The target is an ArsR family transcriptional regulator from Anaerolineales.

Target sequence (residues cited without a prefix): MTQIQNEYTTSAVVFQLLAHPYRLQILDELRRGDACVCHLQAVLGRTQAYVSQQLRILREADVVIDEKDGLNVYYRIVNPHILQLMEVLMGQAKPSRSVPACPCPRCTEEEVCCN

Starting antibody Fv (heavy chain H: and light chain L:, each numbered sequentially): VH: EVQLVQSGAEVKKPGASVKVSCKASGYTITDYFIYWVRQAPGQGLEWIGEIDPYDGFTNFNEKFKSRATLTVDTSTSTAYLELSSLRSEDTAVYYCAREPGFGYWGQGTLVTVSS VL: DIQMTQSPSSLSASVGDRVTITCKASQNVGNLLAWFQQKPGKAPKGLIRSASILESGVPSRFSGSGSGTDFTLTISSLQPEDFATYYCQQSFHDPITFGQGTKVEIK

Predicted complex (target, then binder):
């Protein structure tokens, strides 16, 4: 009973995380490649406070990890179920597209950010 | 035909509270952020805060954080700004606006604070 | 808070003129820069989002350019209905902040 309830609870959290349009957009961008907060801000058109809160929710649920690279923090999806569900629902990750100027080092080096 | 229709003008004394409504039509209110902005007579625009009606996320200009409350009643498709401990410098036209960007605006609600 | 400084604060122009308004951010705001038009007694109206994307229904004589700290709104051929106050706004840093406005008047 307890083990079965834990499986359903764990799976339900995954679906709850996916049931948010802006979290889906963040996850869709991250499955194209690791990204910093400013990259996600440019894609979503959102303030740092909002994007950071969504990333915290995803990190606390072990869906993403953050890695420091100098003074910048980059996020990566680490939950393979999220990647599989996103592919079933939305298809293959599309190639990176033109991203508005983002001040992070990985974006400023290439004009087209992170993918 | 997205419309944001705000409540009527208010006259308040210092120390009182005001609650401004913003009724949304032409779309599903939980799909988009609602922003609140004010404009004192003859002055520029000042951002008060934002709410994501989907999950209740709020973010405020620190200037207002202790006195402002943002809520949404999804059953009536209506967003609310409540501002407490009013001062004469809170006299302004208060606007709600909807994303993307600040692309759709309510007509404004004049709040006058005077002794 | 990020200061958004518009230049000029006001200008006079004739119908048909090319009008240029600049907006300078005190820190890099990426491309999260919007432009608004406001007529007296009316709510603001969105013109440009993300530095260069025209809002729906906005005439093609309006254009936006720039990134980082320096942004420009251009009206290629001023029309009678364009006499208004124009505001820029950044949404990259908290809090969201607006420029002080640029009033465009009939010459």
């Amino acid at each position: 009973m307890t083990q079965i309830q834990n499986e359903y609870t764990t799976s339900a959290v995954v679906f709850q995380l996916l049931a948010h349009p802006y979290r889906l957009q963040i996850l869709d961008e991250l499955r194209r490649g690791d990204a910093c907060v400013c990259h996600l801000q440019a894609v979503l058109g959102r303030t740092q406070a909002y994007v950071s809160q969504q990333l915290r929710i995803l990190r606390e649920a072990d869906v993403v990890i953050d890695e420091k690279d100098g003074l910048n923090v980059y996020y990566r999806i680490v939950n393979p179920h999220i990647l599989q569900l996103m592919e079933v629902l939305m298809g293959q990750a599309k190639p990176s597209r033109s991203v508005p100027a983002c001040p992070c080092p990985r974006c400023t080096e290439e004009e087209v950010c992170c993918n | 035909e997205v419309q944001l229709v705000q409540s009527g003008a208010e006259v308040k004394k210092p120390g009182a509270s005001v609650k401004v409504s913003c009724k949304a039509s032409g779309y599903t209110i939980t799909d988009y952020f609602i922003y609140w902005v004010r404009q004192a007579p003859g002055q520029g625009l000042e951002w008060i805060g934002e709410i994501d009606p989907y999950d209740g996320f709020t973010n405020f200009n620190e200037k207002f954080k202790s006195r402002a409350t943002l809520t949404v009643d999804t059953s009536t498709s209506t967003a609310y700004l409540e501002l407490s401990s009013l001062r004469s410098e809170d006299t302004a036209v208060y606007y709600c606006a909807r994303e993307p960007g600040f692309g759709y605006w309510g007509q404004g609600t004049l709040v006058t604070v005077s002794s | 808070d990020i200061q958004m400084t518009q230049s000029p604060s006001s200008l006079s122009a004739s119908v048909g003129d090319r009008v240029t308004i600049t907006c300078k951010a005190s820190q890099n705001v990426g491309n999260l820069l919007a432009w608004f038009q406001q007529k007296p007694g009316k709510a603001p109206k969105g013109l440009i989002r993300s530095a260069s994307i025209l809002e729906s229904g906005v005439p093609s004589r309006f254009s936006g350019s720039g990134s980082g700290t320096d942004f420009t709104l251009t009206i290629s051929s001023l029309q009678p209905e364009d006499f208004a106050t124009y505001y820029c706004q950044q949404s990259f840093h908290d809090p969201i902040t607006f420029g002080q406005g640029t009033k465009v008047e009939i010459k």

All structures and binding effects described here come from computation, and none has been measured.

## Variant 1: heavy-chain positions 33, 54 and 59

The first variant is H:Phe33Tyr/H:Tyr54Asn/H:Asn59Phe. H:Phe33, in CDR-H1, rests against Tyr22, Arg46 and Tyr50. In CDR-H2, H:Tyr54 covers Ala19, His20 and Pro21 and hydrogen-bonds to the Ala19 backbone, while H:Asn59 only grazes Thr47 and Ala49.

Predicted affinity is lower, and the starting sequence remains the working design. The complex cannot be modelled reliably, so the new contacts are unknown. Losing the broad H:Tyr54 ring is one plausible cost, but the mutations cannot be judged separately.

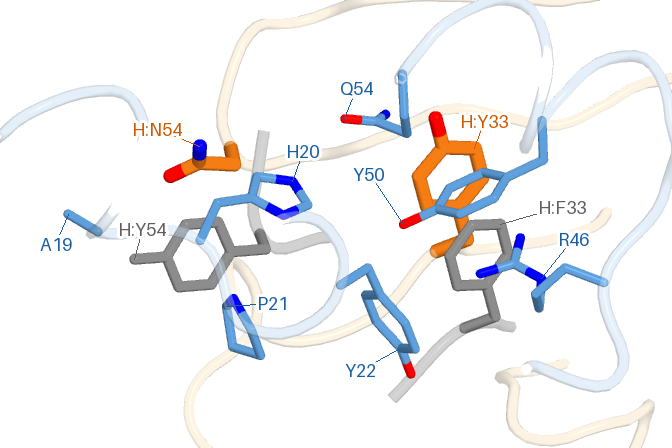
H:Phe33Tyr and H:Tyr54Asn near Ala19, His20, Tyr22 and Tyr50, with old side chains gray, new ones orange and target residues blue. Dashes in these pictures mark polar contacts in a single prediction; a bond that most other predictions lack is treated as absent in the text.

## Variant 2: heavy-chain position 57

H:Phe57Met replaces a CDR-H2 ring that lies against Tyr50 and Gln53.

Predicted affinity is essentially unchanged, and the mutation is not kept. Methionine reaches the same residues, which suggests that a flexible nonpolar chain can stand in for the ring.

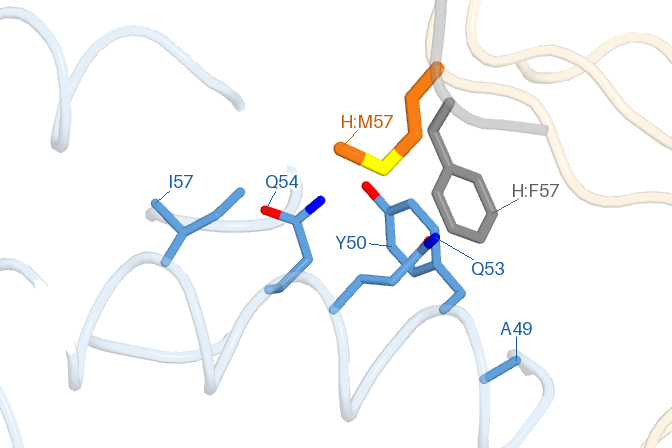
H:Phe57Met beside Tyr50 and Gln53.

## Variant 3: light-chain positions 28, 32 and 91

Next comes L:Asn28Tyr/L:Leu32Ile/L:Ser91Thr. In CDR-L1, L:Asn28 touches Pro103, and L:Leu32 meets Gln41 and Gly45. L:Ser91, in CDR-L3, has only marginal contact with Arg46 and Thr47.

This is a poorer predicted binder and is set aside. No dependable binding geometry emerges, leaving the cause unresolved.

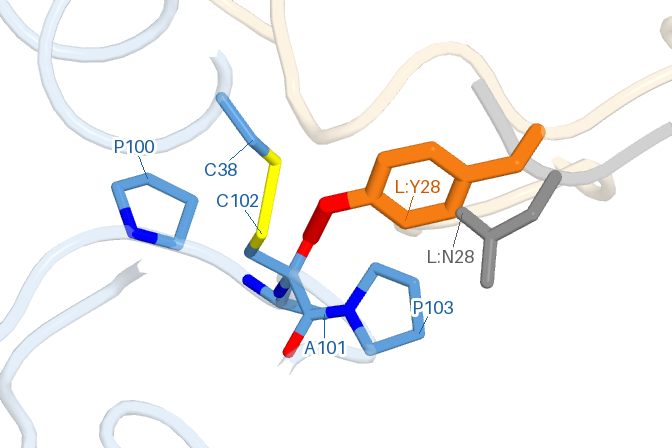
L:Asn28Tyr near Cys38 and the Pro100 to Pro103 loop.

## Variant 4: light-chain position 91

L:Ser91Ala removes the hydroxyl from the serine that skims Arg46 and Thr47.

The change makes no appreciable difference to predicted affinity, so serine stays. Alanine is just as peripheral, and the hydroxyl appears to contribute little.

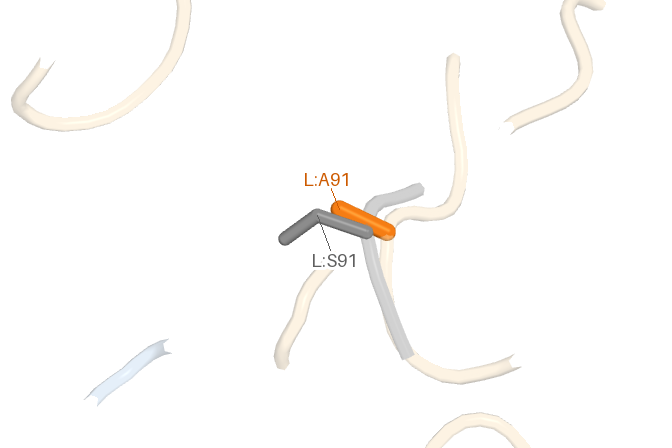
L:Ser91Ala, with no target residue close enough to be drawn.

## Variant 5: residues around Arg46 and Thr47

This variant combines H:Phe33Tyr/H:Glu99Asp/L:Ser91Gly/L:Ile96Phe. H:Glu99, in CDR-H3, forms a salt bridge with Arg46 and a hydrogen bond to Tyr22, both also touched by H:Phe33. In CDR-L3, L:Ile96 sits against Thr47, and L:Ser91 lies at the edge of contact.

Predicted affinity is much lower, and the working design is unchanged. Again the binding geometry is uncertain. H:Phe33Tyr is shared with variant 1, so its added hydroxyl may fit poorly, though neither variant isolates it.

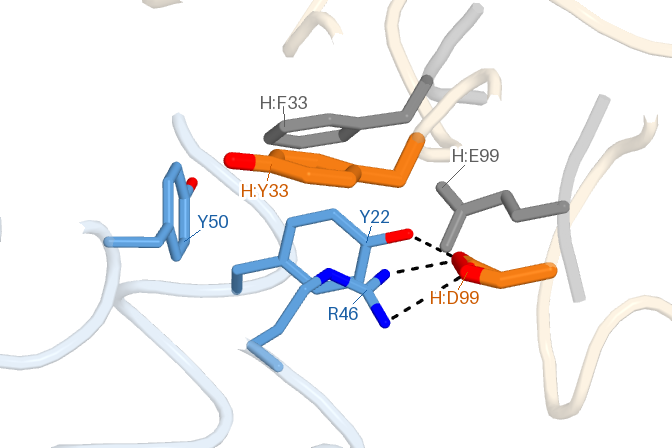
H:Phe33Tyr and H:Glu99Asp with Tyr22, Arg46 and Tyr50.

## Variant 6: nonpolar side chains on both chains

H:Phe33Leu/L:Gly30Leu/L:Ser91Phe shrinks the side chain facing Tyr22, Arg46 and Tyr50 and enlarges two light-chain residues. L:Gly30, in CDR-L1, scarcely reaches Ala101, and L:Ser91 only brushes Arg46 and Thr47.

The result is a better predicted binder, which becomes the working design. L:Leu30 now contacts Cys38 and L:Phe91 lies over Gly45, while H:Leu33 retains only Tyr50 in this model. Some contacts disappear, including the hydrogen bond from L:Asp94 to Thr47. The larger light-chain residues plausibly bury surface that glycine and serine leave open, but the gain belongs to the set as a whole.

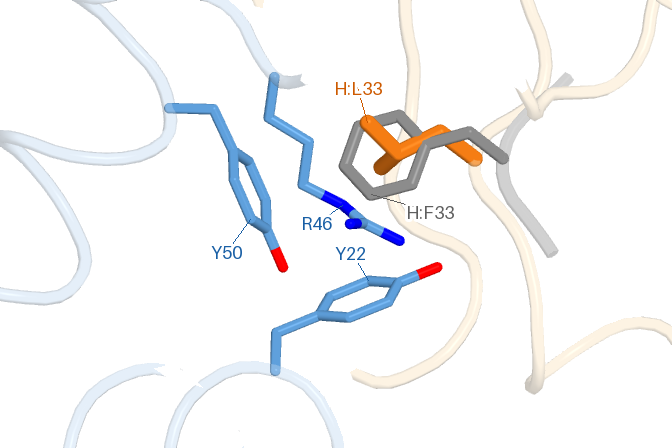
H:Phe33Leu facing Tyr22, Arg46 and Tyr50.

## Variant 7: heavy-chain position 32

H:Tyr32Phe takes the hydroxyl off a CDR-H1 residue that is barely within reach of Tyr22.

Predicted affinity holds level, and tyrosine is retained. Phenylalanine makes the same glancing contact, as expected at the margin of an interface.

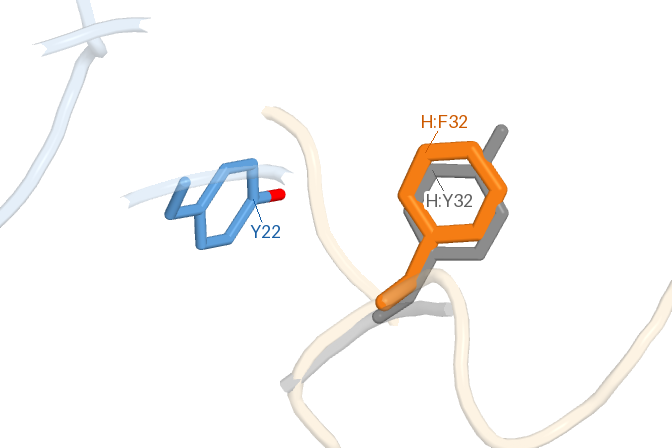
H:Tyr32Phe near Tyr22.

## Variant 8: heavy-chain position 99

H:Glu99Asp, now on its own, shortens the acidic side chain that pairs with Arg46 and hydrogen-bonds to Tyr22.

Predicted affinity is higher, and H:Asp99 enters the working design. Both polar interactions survive, and the residue now also nestles against Tyr22. With one methylene fewer, aspartate may hold the same salt bridge with a closer fit and less flexibility to lose. Its presence in variant 5 shows how a combination can conceal a useful mutation.

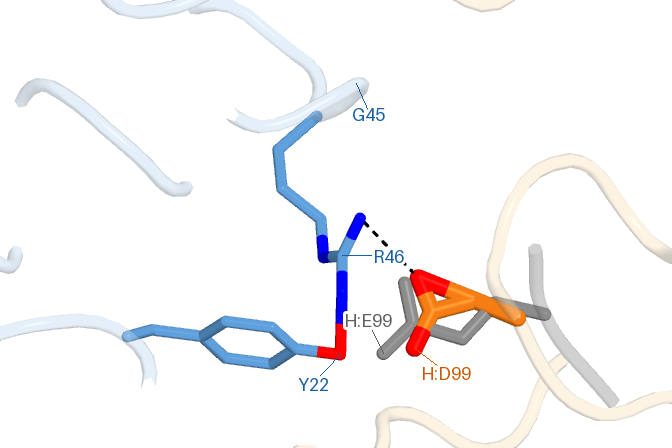
H:Glu99Asp with Tyr22, Gly45 and Arg46.

## Variant 9: heavy-chain positions 33, 57 and 99

H:Leu33Phe/H:Phe57Tyr/H:Asp99Glu restores two starting residues and adds a hydroxyl to the ring beside Tyr50 and Gln53. In the current model, H:Leu33 reaches Tyr22, Arg46 and Tyr50, and H:Asp99 engages Tyr22 and Arg46.

The variant is a poorer predicted binder and is dropped. H:Phe33 and H:Tyr57 keep their predecessors' partners, whereas H:Glu99 keeps its polar bonds but loses the close packing. Given variant 8, the return to glutamate is the likeliest cost, even though CDR-H2 gains hydrogen bonds to Ala19 and His20.

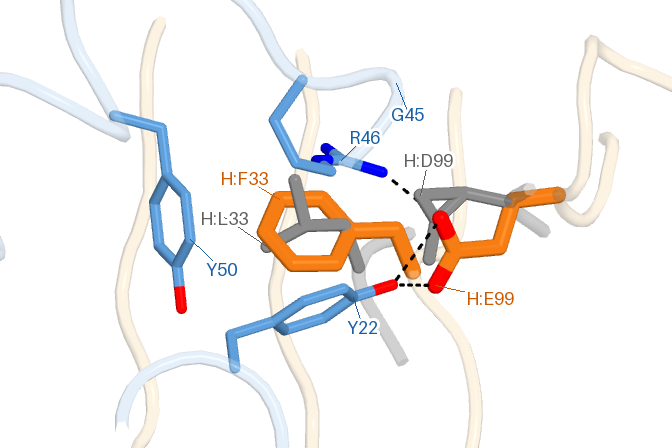
H:Leu33Phe and H:Asp99Glu with Tyr22, Arg46 and Tyr50.

## Variant 10: three loops together

The mutations are H:Phe57Leu/L:Leu32Asp/L:Phe91Tyr/L:Ile96Leu. H:Phe57 contacts Tyr50 and Gln53, L:Leu32 spans Gln41, Ala42 and Gly45, L:Phe91 covers Gly45, and L:Ile96 meets Thr47.

Predicted affinity is far lower, so none is adopted. The model gives no trustworthy arrangement of the complex. Placing a charge at L:32, against uncharged target residues, could be costly, but any of the other mutations may contribute.

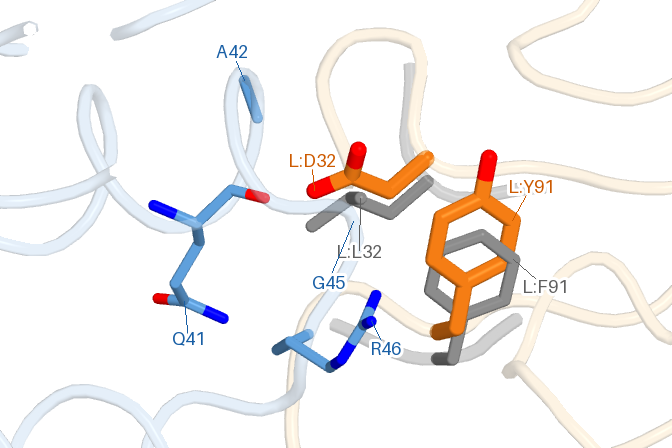
L:Leu32Asp and L:Phe91Tyr near Gln41, Ala42, Gly45 and Arg46, with the variant laid onto the earlier design's pose.

## Variant 11: heavy-chain position 55

H:Asp55Trp puts a large ring in CDR-H2, where the working design's aspartate only skirts Gln54 and Ile57.

This mutation gives a poorer predicted binder and is discarded. Tryptophan reaches Arg23 and Ile57, but H:Asp52 loses its hydrogen bond to His20 and H:Tyr54 loses contact with Ala19. The bulk probably disturbs the loop's fit around His20, costing more than the new surface returns.

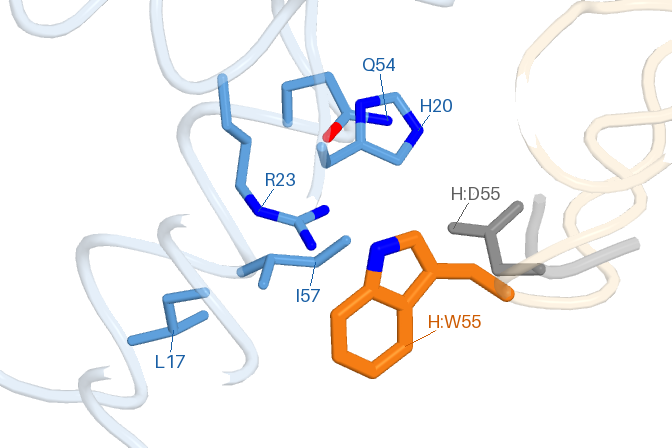
H:Asp55Trp near His20, Arg23, Gln54 and Ile57.

## Variant 12: CDR-H2 and CDR-L1

In H:Glu50Asn/H:Phe57Asp/L:Asn28Gly, the outgoing H:Glu50 lightly touches Thr47 and H:Phe57 leans on Tyr50 and Gln53. L:Asn28 now hydrogen-bonds to the Ala101 backbone.

Predicted affinity comes out lower, and the working design stands. H:Asp57 hydrogen-bonds to Gln53 but no longer covers Tyr50, while H:Asn50 and L:Gly28 make no persistent target contact. The new bond probably cannot repay the lost packing and backbone interaction.

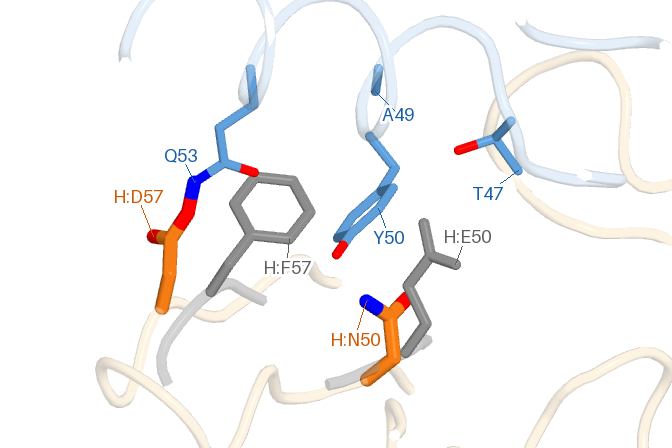
H:Phe57Asp and H:Glu50Asn near Thr47, Tyr50 and Gln53.

## Variant 13: positions H:33, H:100 and L:91

H:Leu33Ile/H:Pro100Asp/L:Phe91Val alters the leucine facing Tyr22, Arg46 and Tyr50, a CDR-H3 proline with no lasting target contact, and the ring over Gly45.

Predicted affinity is about the same, and the variant is not carried forward. Isoleucine keeps leucine's partners, H:Asp100 stays off the target, and L:Val91 makes only faint contacts. CDR-L3 gives up hydrogen bonds to Gln48 and gains one to the Ala49 backbone. Unless effects cancel, the ring at L:91 is dispensable.

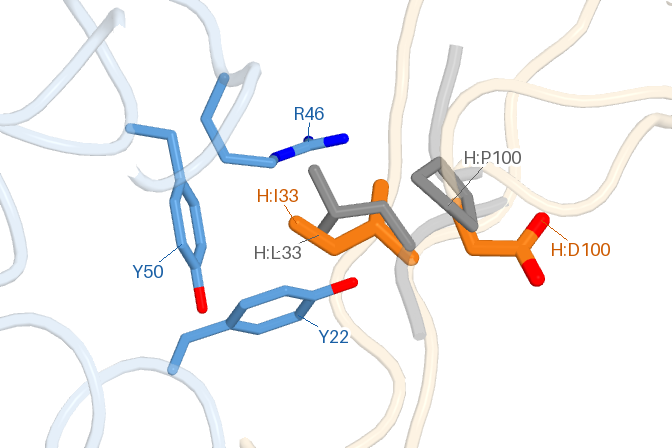
H:Leu33Ile and H:Pro100Asp, shown with Tyr22, Arg46 and Tyr50.

## Variant 14: three starting residues

H:Leu33Phe/H:Asp99Glu/L:Leu30Gly reverts the two heavy-chain residues that face Tyr22 and Arg46, along with the leucine that contacts Cys38.

The outcome is a poorer predicted binder, and the reversions are not kept. H:Phe33 touches Arg46 and Tyr50, H:Glu99 again packs less closely than aspartate, and L:Gly30 cannot reach Cys38. This fits the preference for H:Asp99 and is consistent with a contribution from L:Leu30.

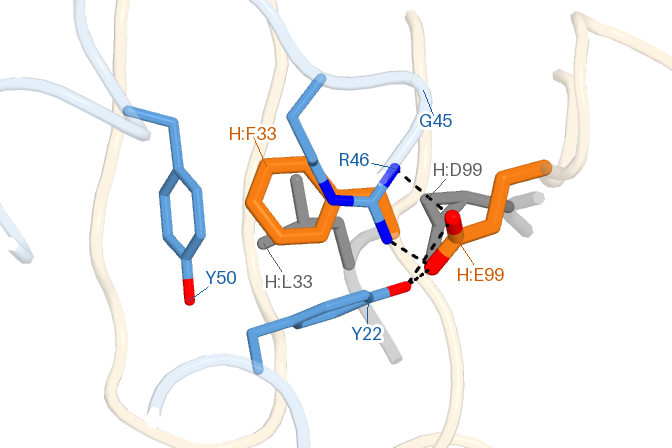
H:Leu33Phe and H:Asp99Glu beside Tyr22, Gly45, Arg46 and Tyr50.

## Variant 15: aromatic side chains

H:Leu33Phe/H:Asp52Tyr/H:Phe57Tyr/L:His93Phe changes three residues that contact Tyr50. Of these, H:Asp52 in CDR-H2 hydrogen-bonds to both Tyr50 and His20. L:His93, in CDR-L3, hydrogen-bonds to Gln48.

Predicted affinity is higher, and all four mutations join the working design. H:Tyr52 lies against Tyr22 and Tyr50, while H:Phe33 and H:Tyr57 keep the existing contacts. H:Asp55 takes over hydrogen bonding to His20, and H:Tyr54 bonds to the Ala19 backbone. L:Phe93 only grazes Gln48, and H:Asp99 loses its bond to Tyr22.

An aromatic cluster around the target's tyrosines plausibly outweighs the lost polar interactions, although no single mutation can take the credit. H:Phe33 and H:Tyr57 also appear in variant 9, which strengthens the suspicion that glutamate is the problem there.

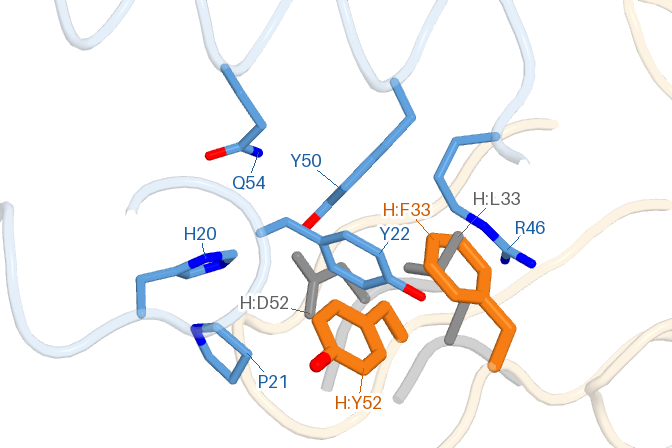
H:Asp52Tyr and H:Leu33Phe near His20, Tyr22, Arg46 and Tyr50.

## Variant 16: CDR-H2 and two light-chain loops

This variant is H:Tyr54Phe/H:Tyr57Ile/L:Leu30Trp/L:Ile96Thr. H:Tyr54 bonds to the Ala19 backbone and covers His20 and Pro21, and H:Tyr57 contacts Tyr50 and Gln53. L:Leu30 sits among Cys38, Ala101 and Cys102, while L:Ile96 touches Thr47.

It is a far poorer predicted binder, leaving the working design as it is. H:Phe54 still packs but cannot make the hydrogen bond, H:Ile57 keeps the same partners, and L:Thr96 loses hold of Thr47. L:Trp30 reaches Cys38, Pro103 and Cys114, while L:Asn28 loses its bond to Ala101. Several separate losses probably add up.

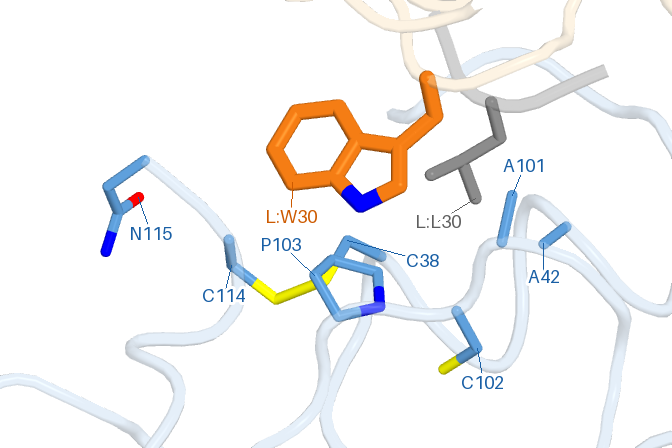
L:Leu30Trp near Cys38, Ala101, Cys102, Pro103 and Cys114.

## Variant 17: light-chain position 32

L:Leu32Ser puts a small polar residue in place of the leucine that contacts Gln41 and Gly45.

Predicted affinity is higher, and the working design takes up the mutation. Serine itself only brushes Ala42. Elsewhere, L:Leu30 exchanges Ala101 for Val99, the framework residue L:Ser67 meets Pro100, and L:Asp94 hydrogen-bonds to the Gln48 backbone. Removing bulk may let the light chain settle more favorably. Serine does this without the charge of the aspartate in variant 10, whereas the isoleucine in variant 3 keeps the bulk.

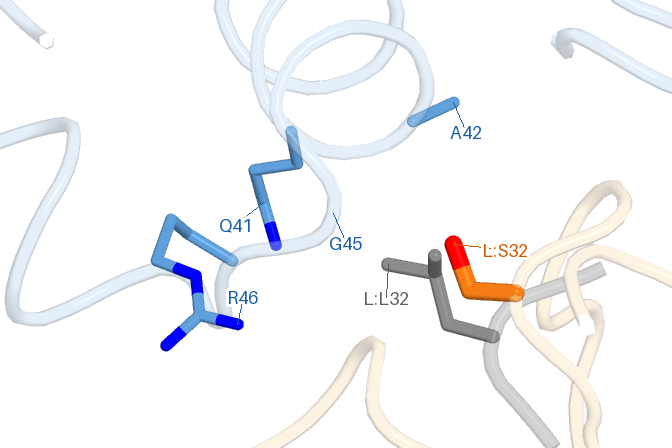
L:Leu32Ser near Gln41, Ala42 and Gly45.

## The resulting design

Variant 17 is the best design overall, a far better predicted binder than the start, with a confidently modelled interface. Its net mutations are H:Asp52Tyr/H:Phe57Tyr/H:Glu99Asp/L:Gly30Leu/L:Leu32Ser/L:Ser91Phe/L:His93Phe.

Final sequence: VH: EVQLVQSGAEVKKPGASVKVSCKASGYTITDYFIYWVRQAPGQGLEWIGEIYPYDGYTNFNEKFKSRATLTVDTSTSTAYLELSSLRSEDTAVYYCARDPGFGYWGQGTLVTVSS VL: DIQMTQSPSSLSASVGDRVTITCKASQNVLNSLAWFQQKPGKAPKGLIRSASILESGVPSRFSGSGSGTDFTLTISSLQPEDFATYYCQQFFFDPITFGQGTKVEIK

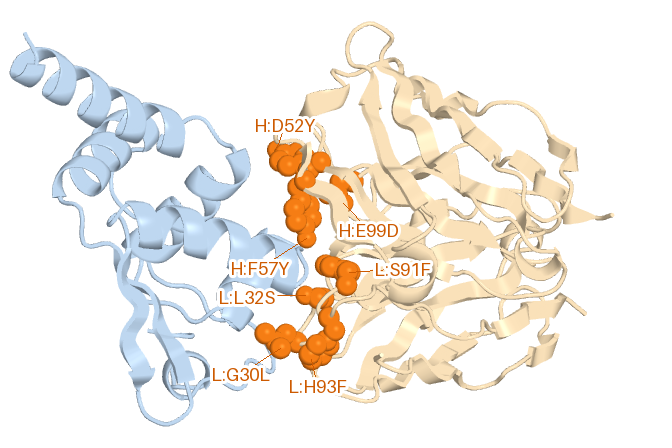
The whole final complex, with the target pale blue, the binder pale orange and side chains that differ from the start as orange spheres.

## What the target wants from a binder

On the heavy chain, the predictions favor aromatic packing around Tyr22 and Tyr50, supplied by H:Phe33, H:Tyr52 and H:Tyr57, though aliphatic residues appear tolerated at H:33 and methionine at H:57. Arg46 is best met by the short acid H:Asp99, with a hydrogen bond from H:Tyr35. H:Tyr54 and H:Asp55 provide the ring and polar groups that fit Ala19 to Pro21.

On the light chain, they favor a small, uncharged residue at L:32 and a medium-sized nonpolar one at L:30, between Cys38 and the Val99 to Pro103 loop. L:Asn28 bonds to that loop's backbone. In CDR-L3, L:Phe92 covers Cys38 and Gln41, L:Asp94 hydrogen-bonds along Thr47 to Ala49, and L:Ile96 rests on Thr47, while L:91 seems permissive.

The clearest things to avoid, by these predictions, are tryptophan at H:55 and the longer acid at H:99. Tyrosine at H:33, loss of the H:Tyr54 hydroxyl, aspartate at H:57 or L:32, tryptophan at L:30 and replacement of L:Ile96 also warrant caution, although each is seen only alongside other mutations.